Student: The target is L-2-amino-thiazoline-4-carboxylic acid hydrolase from a Cytophagales bacterium.

Target sequence: MKRLLNQEAIITLPLKFIAEFGRHPRLSVFTAWATRLTARLVYRLVRPQPAHTPQQLAEAWIQMMPARGLGFFTTPEITEKTAYAEIHVHCPLRDTGNVEACYRLMNYDRQLMDKTGGQLVVLESQANSGKPYCRLALRAKGEDISDLVPAHWHTSATV

Starting nanobody, numbered sequentially: QVQLVESGGGLVQAGGSLRLSCAASGFTGGIANAHWYRQAPGKEREWVAAIFASGGTTHYADSVKGRFTISRDNAKNTVYLQMNSLKPEDTAVYYCNVLLQIGSGIYREYWGQGTQVTVSA

Computed backbone of the complex, before any changes:
Amino acid sequence: MKRLLNQEAIITLPLKFIAEFGRHPRLSVFTAWATRLTARLVYRLVRPQPAHTPQQLAEAWIQMMPARGLGFFTTPEITEKTAYAEIHVHCPLRDTGNVEACYRLMNYDRQLMDKTGGQLVVLESQANSGKPYCRLALRAKGEDISDLVPAHWHTSATV
Amino acid sequence: QVQLVESGGGLVQAGGSLRLSCAASGFTGGIANAHWYRQAPGKEREWVAAIFASGGTTHYADSVKGRFTISRDNAKNTVYLQMNSLKPEDTAVYYCNVLLQIGSGIYREYWGQGTQVTVSA
């Protein structure tokens, strides 16, 4: 009973289902809709405090992550404008090159940050970076992000 | 400059208790987030517990829920892990990981050196 009302059950089942479809560009509208709906539900269940600073955004983001894997979500550095976050969970897209699927699935995290008062850019994706983690930048909504280069703008890590 | 000192480890019989401390110094801000991790010989490091800046928000790995309590003393810049009902499976080197405010709006993650906890049958 309590576990079914916990964010873990509500988060993990829909996200696993969505992840199977997120690889297919023909399903991109469904993936966008499903990730947005799931984020809305999770945000309403978690009810994070409003965030105004990069530190507050990082704290809100990590607390909306699945609790059983929480140690895989870190915030190694926070500057005056940016919280840097990392996801160390093994990604099924690792080394596939399919950074576009990563971008589609990460709409979930972008929607969570939007609702919290921030914005999220994936800087490095396991899909094409050669690294065993993803790197994210979190900033307050309205802050300039023109200096950030999203991972999906790259077609491959190096050659 | 920044120093993290873990203490409170040692040898204890199964069912016993220990309280780990992680004291931070060498900076002028406070602790934002803190975590405890542990690593048994030959195994990957695993996450144990977290406490966030609010101080009222804590999280635990399933293997330690109900037995371990993470807490903090902001005046002393110290994080604690109270470990009760210890089992031989809890034997590991315990590491603290803290996000420290080192300037106005500037935070950085630091790791302690580790403290050994050994639980005998």
């Amino acid at each position: 009973m309590k576990r079914l009302l916990n964010q873990e059950a509500i988060i993990t089942l829909p996200l696993k289902f969505i992840a199977e479809f997120g690889r297919h560009p023909r399903l991109s509208v469904f993936t966008a809709w499903a990730t947005r709906l799931t984020a809305r539900l999770v945000y309403r269940l978690v009810r994070p405090q409003p965030a105004h600073t990069p530190q507050q955004l990082a704290e809100a983001w990590i607390q909306m992550m699945p609790a059983r894997g929480l140690g895989f979500f870190t915030t190694p550095e926070i500057t005056e404008k940016t919280a840097y976050a990392e996801i160390h969970v093994h990604c099924p897209l690792r080394d596939t090159g399919n950074v576009e699927a990563c971008y589609r699935l990460m709409n979930y995290d972008r929607q969570l940050m939007d609702k919290t008062g921030g914005q999220l850019v994936v800087l490095e994706s396991q899909a094409n970076s050669g690294k065993p983690y993803c790197r994210l930048a979190l900033r307050a909504k309205g802050e300039d992000i023109s200096d950030l280069v999203p991972a999906h703008w790259h077609t491959s890590a190096t050659v | 400059q920044v120093q993290l000192v873990e203490s409170g480890g040692g040898l204890v019989q199964a069912g016993g208790s220990l309280r780990l401390s992680c004291a931070a110094s060498g900076f002028t801000g406070g602790i934002a987030n803190a975590h405890w991790y542990r690593q048994a010989p030959g195994k990957e490091r695993e996450w144990v517990a977290a406490i966030f800046a609010s101080g009222g928000t804590t999280h635990y790995a399933d293997s330690v829920k109900g037995r371990f309590t993470i807490s903090r003393d902001n005046a002393k810049n110290t994080v604690y892990l109270q470990m009760n009902s210890l089992k031989p499976e809890d034997t590991a080197v315990y590491y603290c990981n803290v996000l420290l405010q080192i300037g106005s709006g500037i935070y950085r993650e630091y790791w302690g050196q580790g403290t050994q906890v050994t639980v005998s049958a």

Every structure and binding verdict here is computed, with none measured by experiment.

What do the binder mutations Ser54Met, Thr57Lys and Tyr107Val do in round one?

Tutor: In CDR2, Ser54 and Thr57 graze the target's Glu59 and Gln63, respectively. In CDR3, Tyr107 rests against target Gln55 and Ile78, pairing backbones with the latter. Predicted affinity falls sharply, and no reliable pose emerges. Valine may be too short to replace the ring.

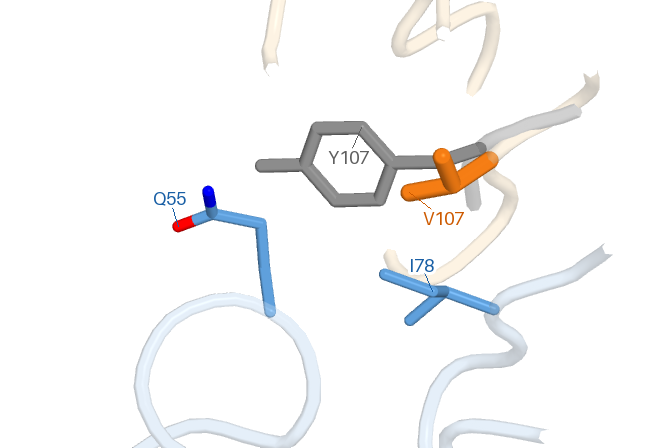
Tyr107Val laid onto the earlier pose near Gln55 and Ile78, with the old side chain gray, the new orange and target residues blue. Here and below, any dashes link polar atoms that lie close in one sampled model; the text counts only contacts that most of the models share.

Student: What about Gly105Asn, Ile106Phe and Glu109Met?

Tutor: Gly105 and Glu109 make backbone hydrogen bonds to target Glu80 and Pro76, while Ile106 brushes Ile78 and Glu80. The variant is far less likely to bind, by the model. Without a dependable pose, the cause stays open.

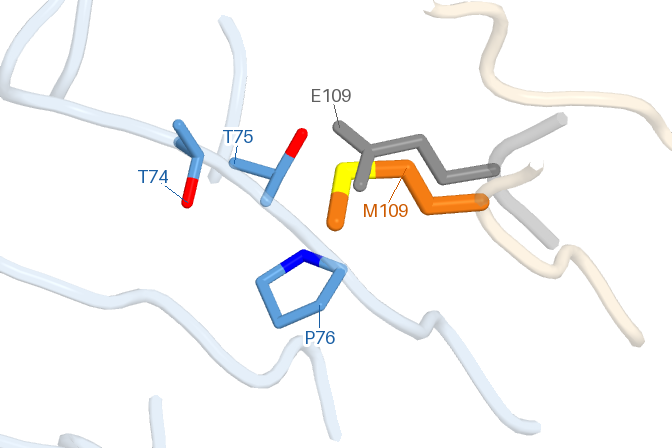
Glu109Met beside target Thr74, Thr75 and Pro76.

Student: And His59Trp, Leu99Thr and Ile106Leu?

Tutor: His59, in CDR2, leans on target Leu70; Leu99 skims Thr75 and Ile78, and Ile106 is peripheral. Predicted affinity is much lower, with placement uncertain. Tryptophan might crowd the Leu70 patch.

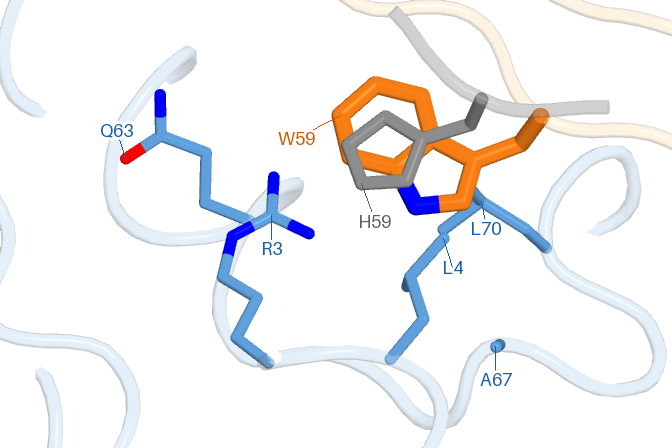
His59Trp near target Gln63, Ala67 and Leu70.

Student: How do Leu99Gln, Tyr107Ser and Arg108Asn fare?

Tutor: Leu99 and Tyr107 both border target Ile78, and Arg108 forms a salt bridge with Glu77. The set is predicted to destabilize the complex severely, leaving no credible pose. Losing both nonpolar cover and a charge pair could explain that.

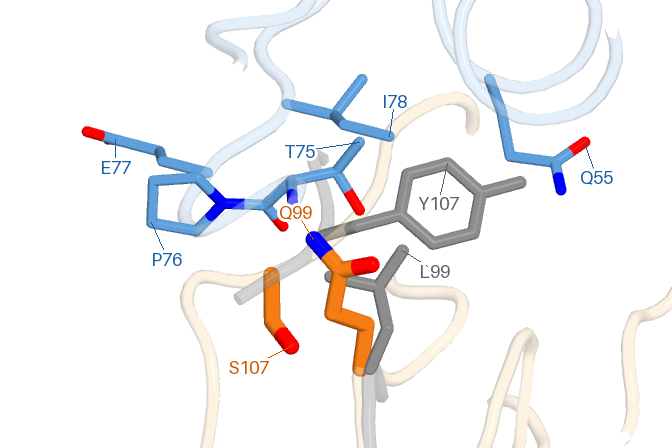
Tyr107Ser and Leu99Gln laid onto the earlier pose, near target Gln55, Thr75 and Ile78.

Student: Next come Gly30Ser, Ala53Asp and Gly105Ser.

Tutor: Gly30, in CDR1, has no lasting contact. The backbones of Ala53 and Gly105 hydrogen-bond to target Glu59 and Glu80. This variant is far inferior by the score and cannot be placed reliably. Aspartate might repel the similarly charged Glu59.

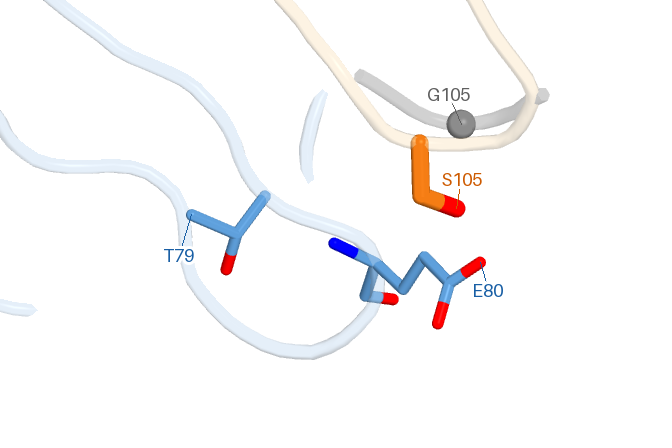
Gly105Ser laid onto the earlier pose beside target Thr79 and Glu80.

Student: What happens with Phe52Leu, Ser104Arg and Tyr107Leu?

Tutor: Phe52 nestles among target Glu59, Ile62, Gln63 and Leu70; Ser104 grazes Glu80, and Tyr107 covers Gln55 and Ile78. Predicted affinity falls steeply, with no convincing pose. Leucine stays hydrophobic but perhaps lacks the broad face of either ring.

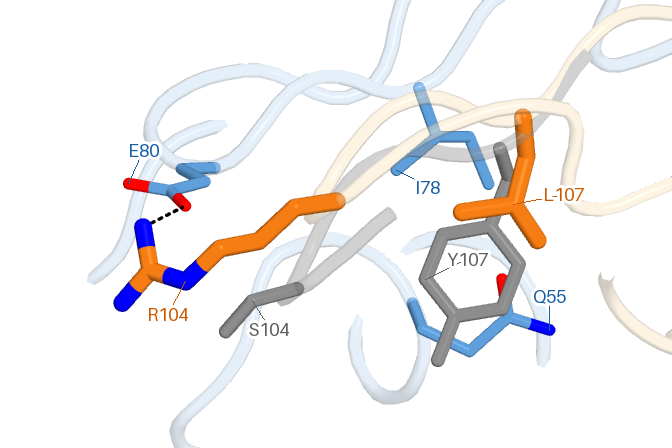
Tyr107Leu and Ser104Arg with target Gln55, Ile78 and Glu80.

Student: And Thr57Val, Ser104Lys and Tyr107His?

Tutor: The first two sit at the fringe, by target Gln63 and Glu80, while Tyr107 lies on Gln55 and Ile78. Predicted affinity is far lower. Yet histidine keeps tyrosine's partners, the fringe contacts stay slight, and binder Leu99 now presses on Ile78. The contacts don't explain the loss.

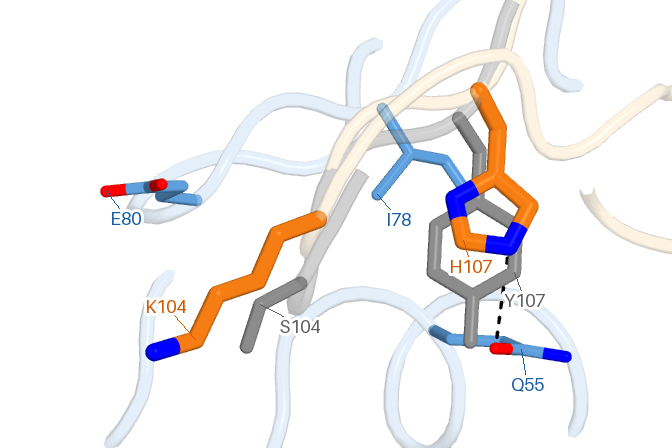
Tyr107His and Ser104Lys with target Gln55, Ile78 and Glu80.

Student: What about the pair Thr57Ile and Tyr107Lys?

Tutor: Thr57 just reaches target Gln63, and Tyr107 spans Gln55 and Ile78. By the model, the pair is much less likely to bind. Lys107 holds Ile78 and hydrogen-bonds to Gln55, but binder Phe52 and His59 leave Leu70, and framework Tyr37 loses its bond to Gly71. Those losses probably outweigh the gains.

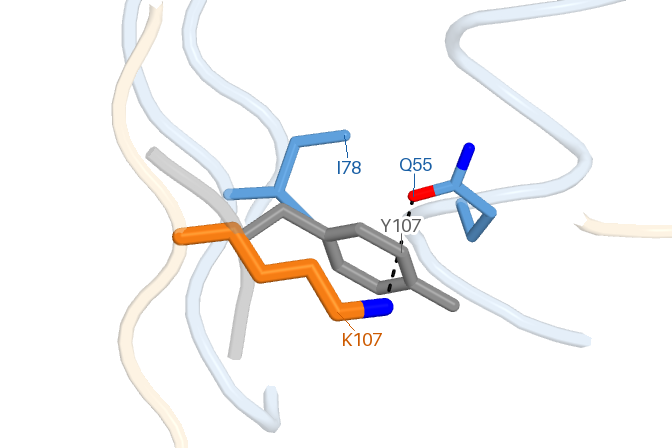
Tyr107Lys beside target Gln55 and Ile78.

Student: How about Ala32Ser, Leu100Val and Ile106Arg?

Tutor: Ala32 brushes target Gln55, Leu100 has no regular partner, and Ile106 skims Ile78 and Glu80. Predicted affinity rises, making this the new incumbent. Arg106 settles against Glu80, while Ser32 and Val100 make no lasting contact. A positive charge plausibly suits that acidic spot, though its effect isn't isolated.

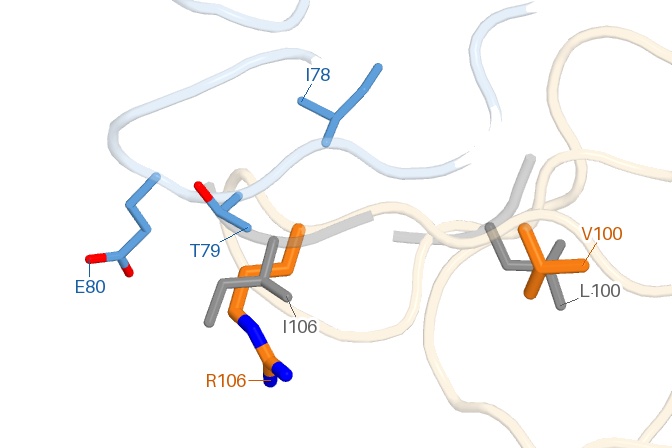
Ile106Arg and Leu100Val, with target Ile78, Thr79 and Glu80.

Student: From there, what do His35Leu, Arg108Tyr and Glu109Asp do?

Tutor: His35 has no stable contact, Arg108 pairs with target Glu77, and Glu109 holds Pro76. They are predicted to destabilize the complex greatly. The binder sits differently, with Leu35 on Leu70 and Gly71, Asp109 on Phe72, and Tyr108 grazing Phe72. Losing the Glu77 and Pro76 anchors may let it shift.

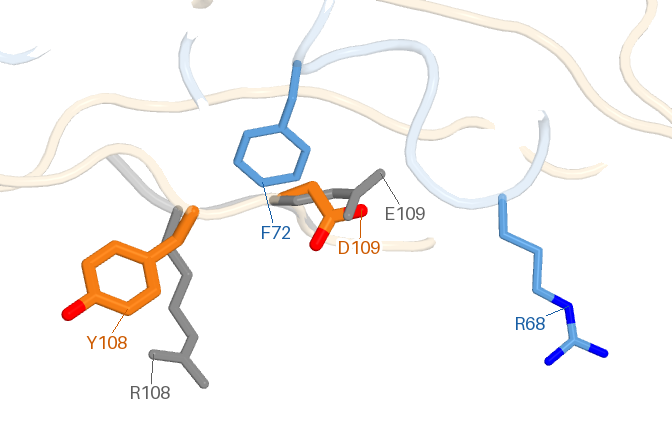
Glu109Asp and Arg108Tyr near target Arg68 and Phe72, with the old binder laid onto the new pose.

Student: And Gly105His, Arg106His and Glu109Met?

Tutor: In the incumbent, Gly105 only skims target residues 78 to 80, Arg106 lies against Glu80, and Glu109 holds Pro76. The variant is superior by the score and takes over. His105 contacts Glu80 and pairs backbones with it, His106 hydrogen-bonds to Glu77, and Met109 adds packing on Thr75 while keeping Pro76. Methionine may suit that uncharged stretch, but it also appeared in round two's loss, so context matters.

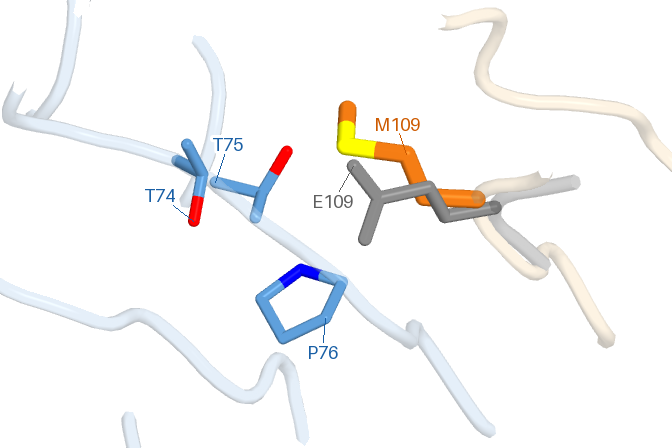
Glu109Met beside target Thr74, Thr75 and Pro76.

Student: What follows from Ala53Ser, His105Gly and His106Ile?

Tutor: Ala53 now has no regular partner, while the histidines engage target Glu80 and Glu77. Predicted affinity falls a long way. Gly105 merely brushes the target, Ile106 turns to Glu80, and binder Tyr37 stops packing against Gly71. A looser hold on the acidic loop may be responsible.

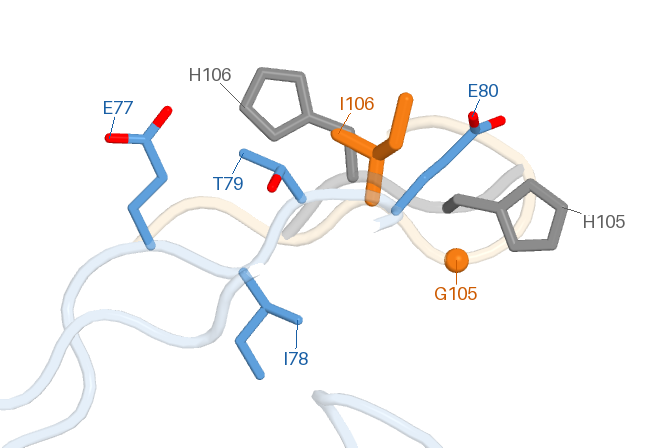
His106Ile and His105Gly along target Glu77 to Glu80.

Student: Then Ala50Gly, Phe52Ser and Tyr107Asn?

Tutor: Ala50 grazes target Leu70, Phe52 covers Ile62, Gln63 and Leu70, and Tyr107 engages Gln55 and Ile78. The model finds this far less likely to bind and settles on no pose. Removing both rings probably strips away too much hydrophobic contact.

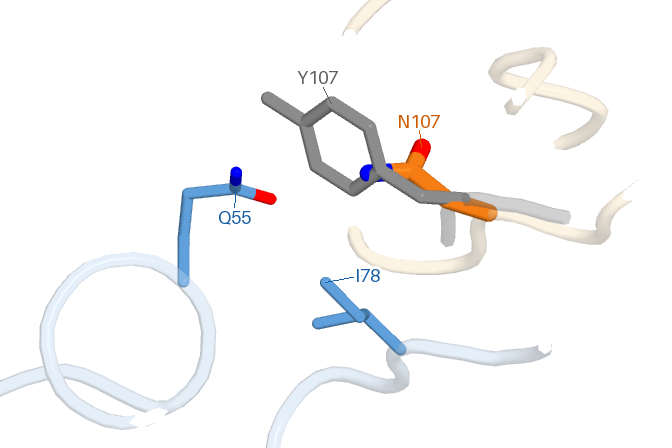
Tyr107Asn beside target Gln55 and Ile78.

Student: What about Ala50Ile with His106Ile?

Tutor: Ala50 sits at the edge of target Leu70, and His106 hydrogen-bonds to Glu77. Predicted affinity is higher, so this becomes the incumbent. Ile50 and Ile106 only brush Leu70 and Ile78. Binder Ser54 gains a hydrogen bond to Glu59, while His105 loses its backbone bond to Glu80. The benefit may be indirect, and it suggests Ile106 alone doesn't account for round twelve.

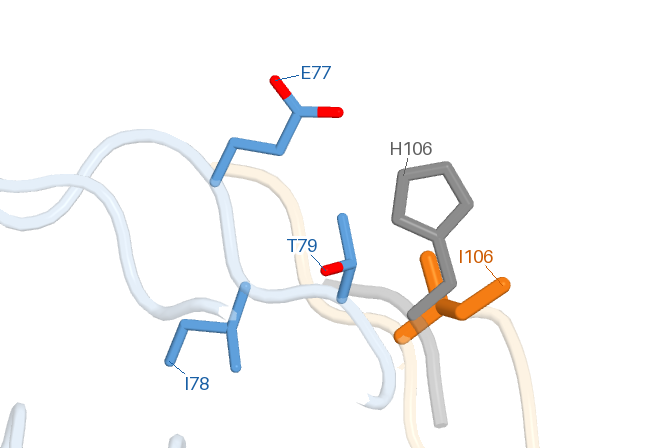
His106Ile near target Glu77, Ile78 and Thr79.

Student: How do Ala53Leu, Ser54Met and Tyr107Glu compare?

Tutor: Ala53 skims target Glu59, Ser54 hydrogen-bonds to Glu59 and Gln63, and Tyr107 covers Gln55 and Ile78. The result is far inferior by the score. Met54 keeps Glu59 but drops Gln63, Glu107 no longer packs against Gln55, and binder Asn33 loses its bond to Glu59. Giving up serine's hydroxyl and tyrosine's ring plausibly costs more than the new contacts return.

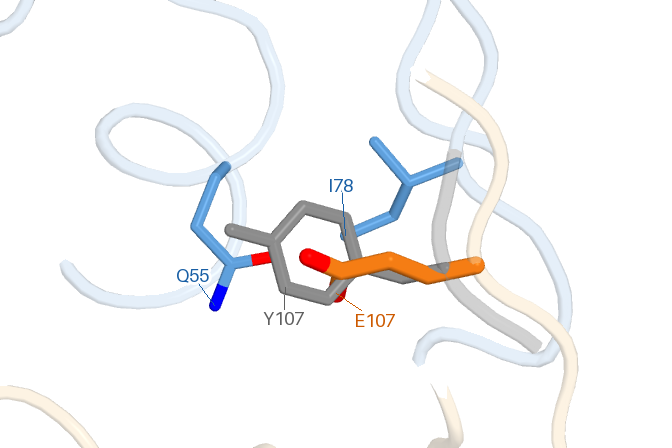
Tyr107Glu beside target Gln55 and Ile78.

Student: And Asn33Lys, His105Met and Arg108Lys?

Tutor: Each faces a target glutamate: Asn33 hydrogen-bonds to Glu59, His105 rests on Glu80, and Arg108 pairs with Glu77. Predicted affinity is much lower, with no trustworthy pose. Lysines complement the charge, so shape and hydrogen-bond geometry may matter too.

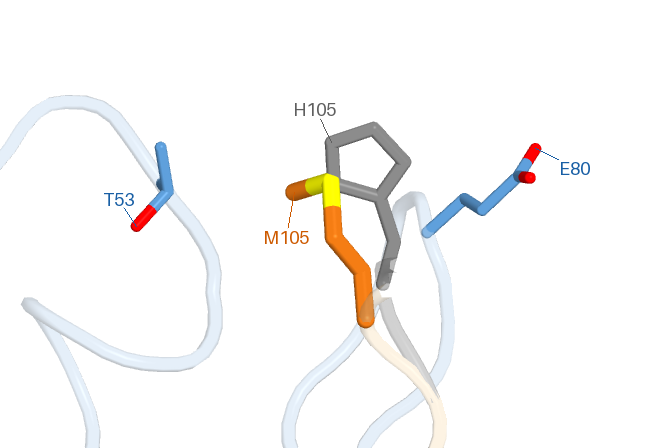
His105Met near target Thr53 and Glu80.

Student: What do Phe52His, Leu99Ile and Ile106Leu bring?

Tutor: Phe52 lies against target Ile62, Gln63 and Leu70, and the other two lightly touch the loop around Ile78. Predicted affinity falls heavily, and the pose is unresolved. Histidine may be too small and polar for phenylalanine's site.

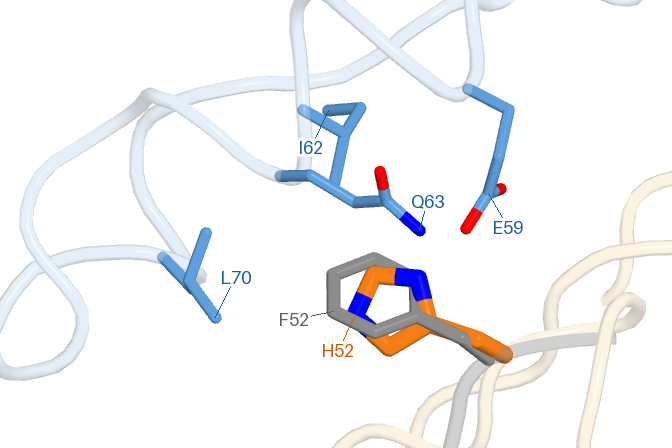
Phe52His among target Glu59, Ile62, Gln63 and Leu70.

Student: And Ser54His, His59Tyr and Leu99Met?

Tutor: Ser54 bonds to target Glu59 and Gln63, His59 leans on Ala67 and Leu70, and Leu99 skims Thr75, Pro76 and Ile78. These mutations are predicted to destabilize the complex markedly. Tyr59 keeps its partners and Met99 packs against Thr75 and Ile78, but His54 only grazes Glu59. The missing serine bonds are a plausible cause.

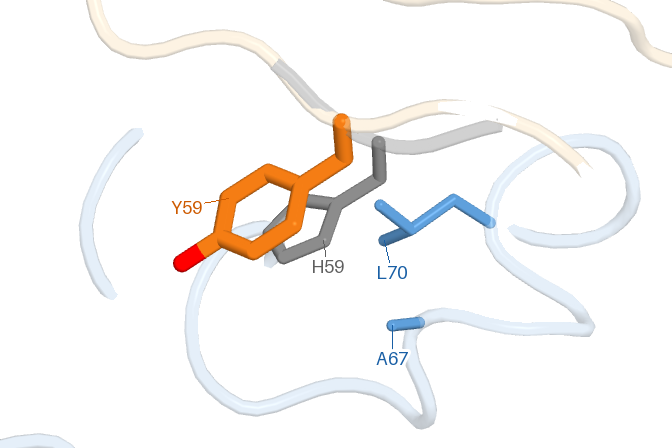
His59Tyr beside target Ala67 and Leu70.

Student: Which design comes out best overall?

Tutor: The one from round fourteen, with a confidently modelled interface and far higher predicted affinity than the start. It carries Ala32Ser, Ala50Ile, Leu100Val, Gly105His and Glu109Met, with position 106 back at isoleucine.

Final sequence: QVQLVESGGGLVQAGGSLRLSCAASGFTGGISNAHWYRQAPGKEREWVAIIFASGGTTHYADSVKGRFTISRDNAKNTVYLQMNSLKPEDTAVYYCNVLVQIGSHIYRMYWGQGTQVTVSA

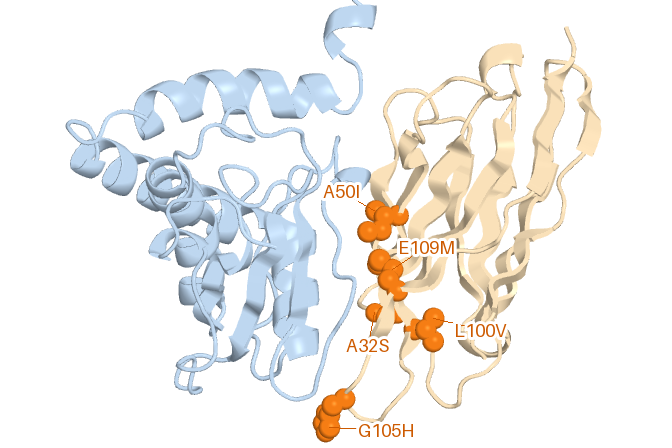
The final complex, with the target pale blue, the binder pale orange and side chains that differ from the start as orange spheres.

Student: So what does this target want from a binder?

Tutor: The predictions favor aromatic cover over the target's Ile62, Leu70 and Gly71, supplied by binder Phe52, His59, Tyr37 and Trp47. Nearby, they favor small polar side chains: Asn33 and Ser54 bond to target Glu59, and Ser54 also reaches Gln63. Framework Asp62 adds a salt bridge to target Arg68.

Along the target's Pro76 to Glu80 loop, they favor backbone pairing from binder positions 107 and 109, with tyrosine at 107 over Gln55 and Ile78, arginine at 108 opposite Glu77, methionine at 109 on Pro76, and histidine at 105 against Glu80. Position 106 is more permissive, with arginine, histidine and isoleucine each appearing in an improved design.

They argue against replacing Phe52, His59, Leu99, Tyr107 or Arg108, or enlarging Ser54, since every variant doing so scores far worse. Mutations always come in groups here, however, so each single-position preference remains an inference.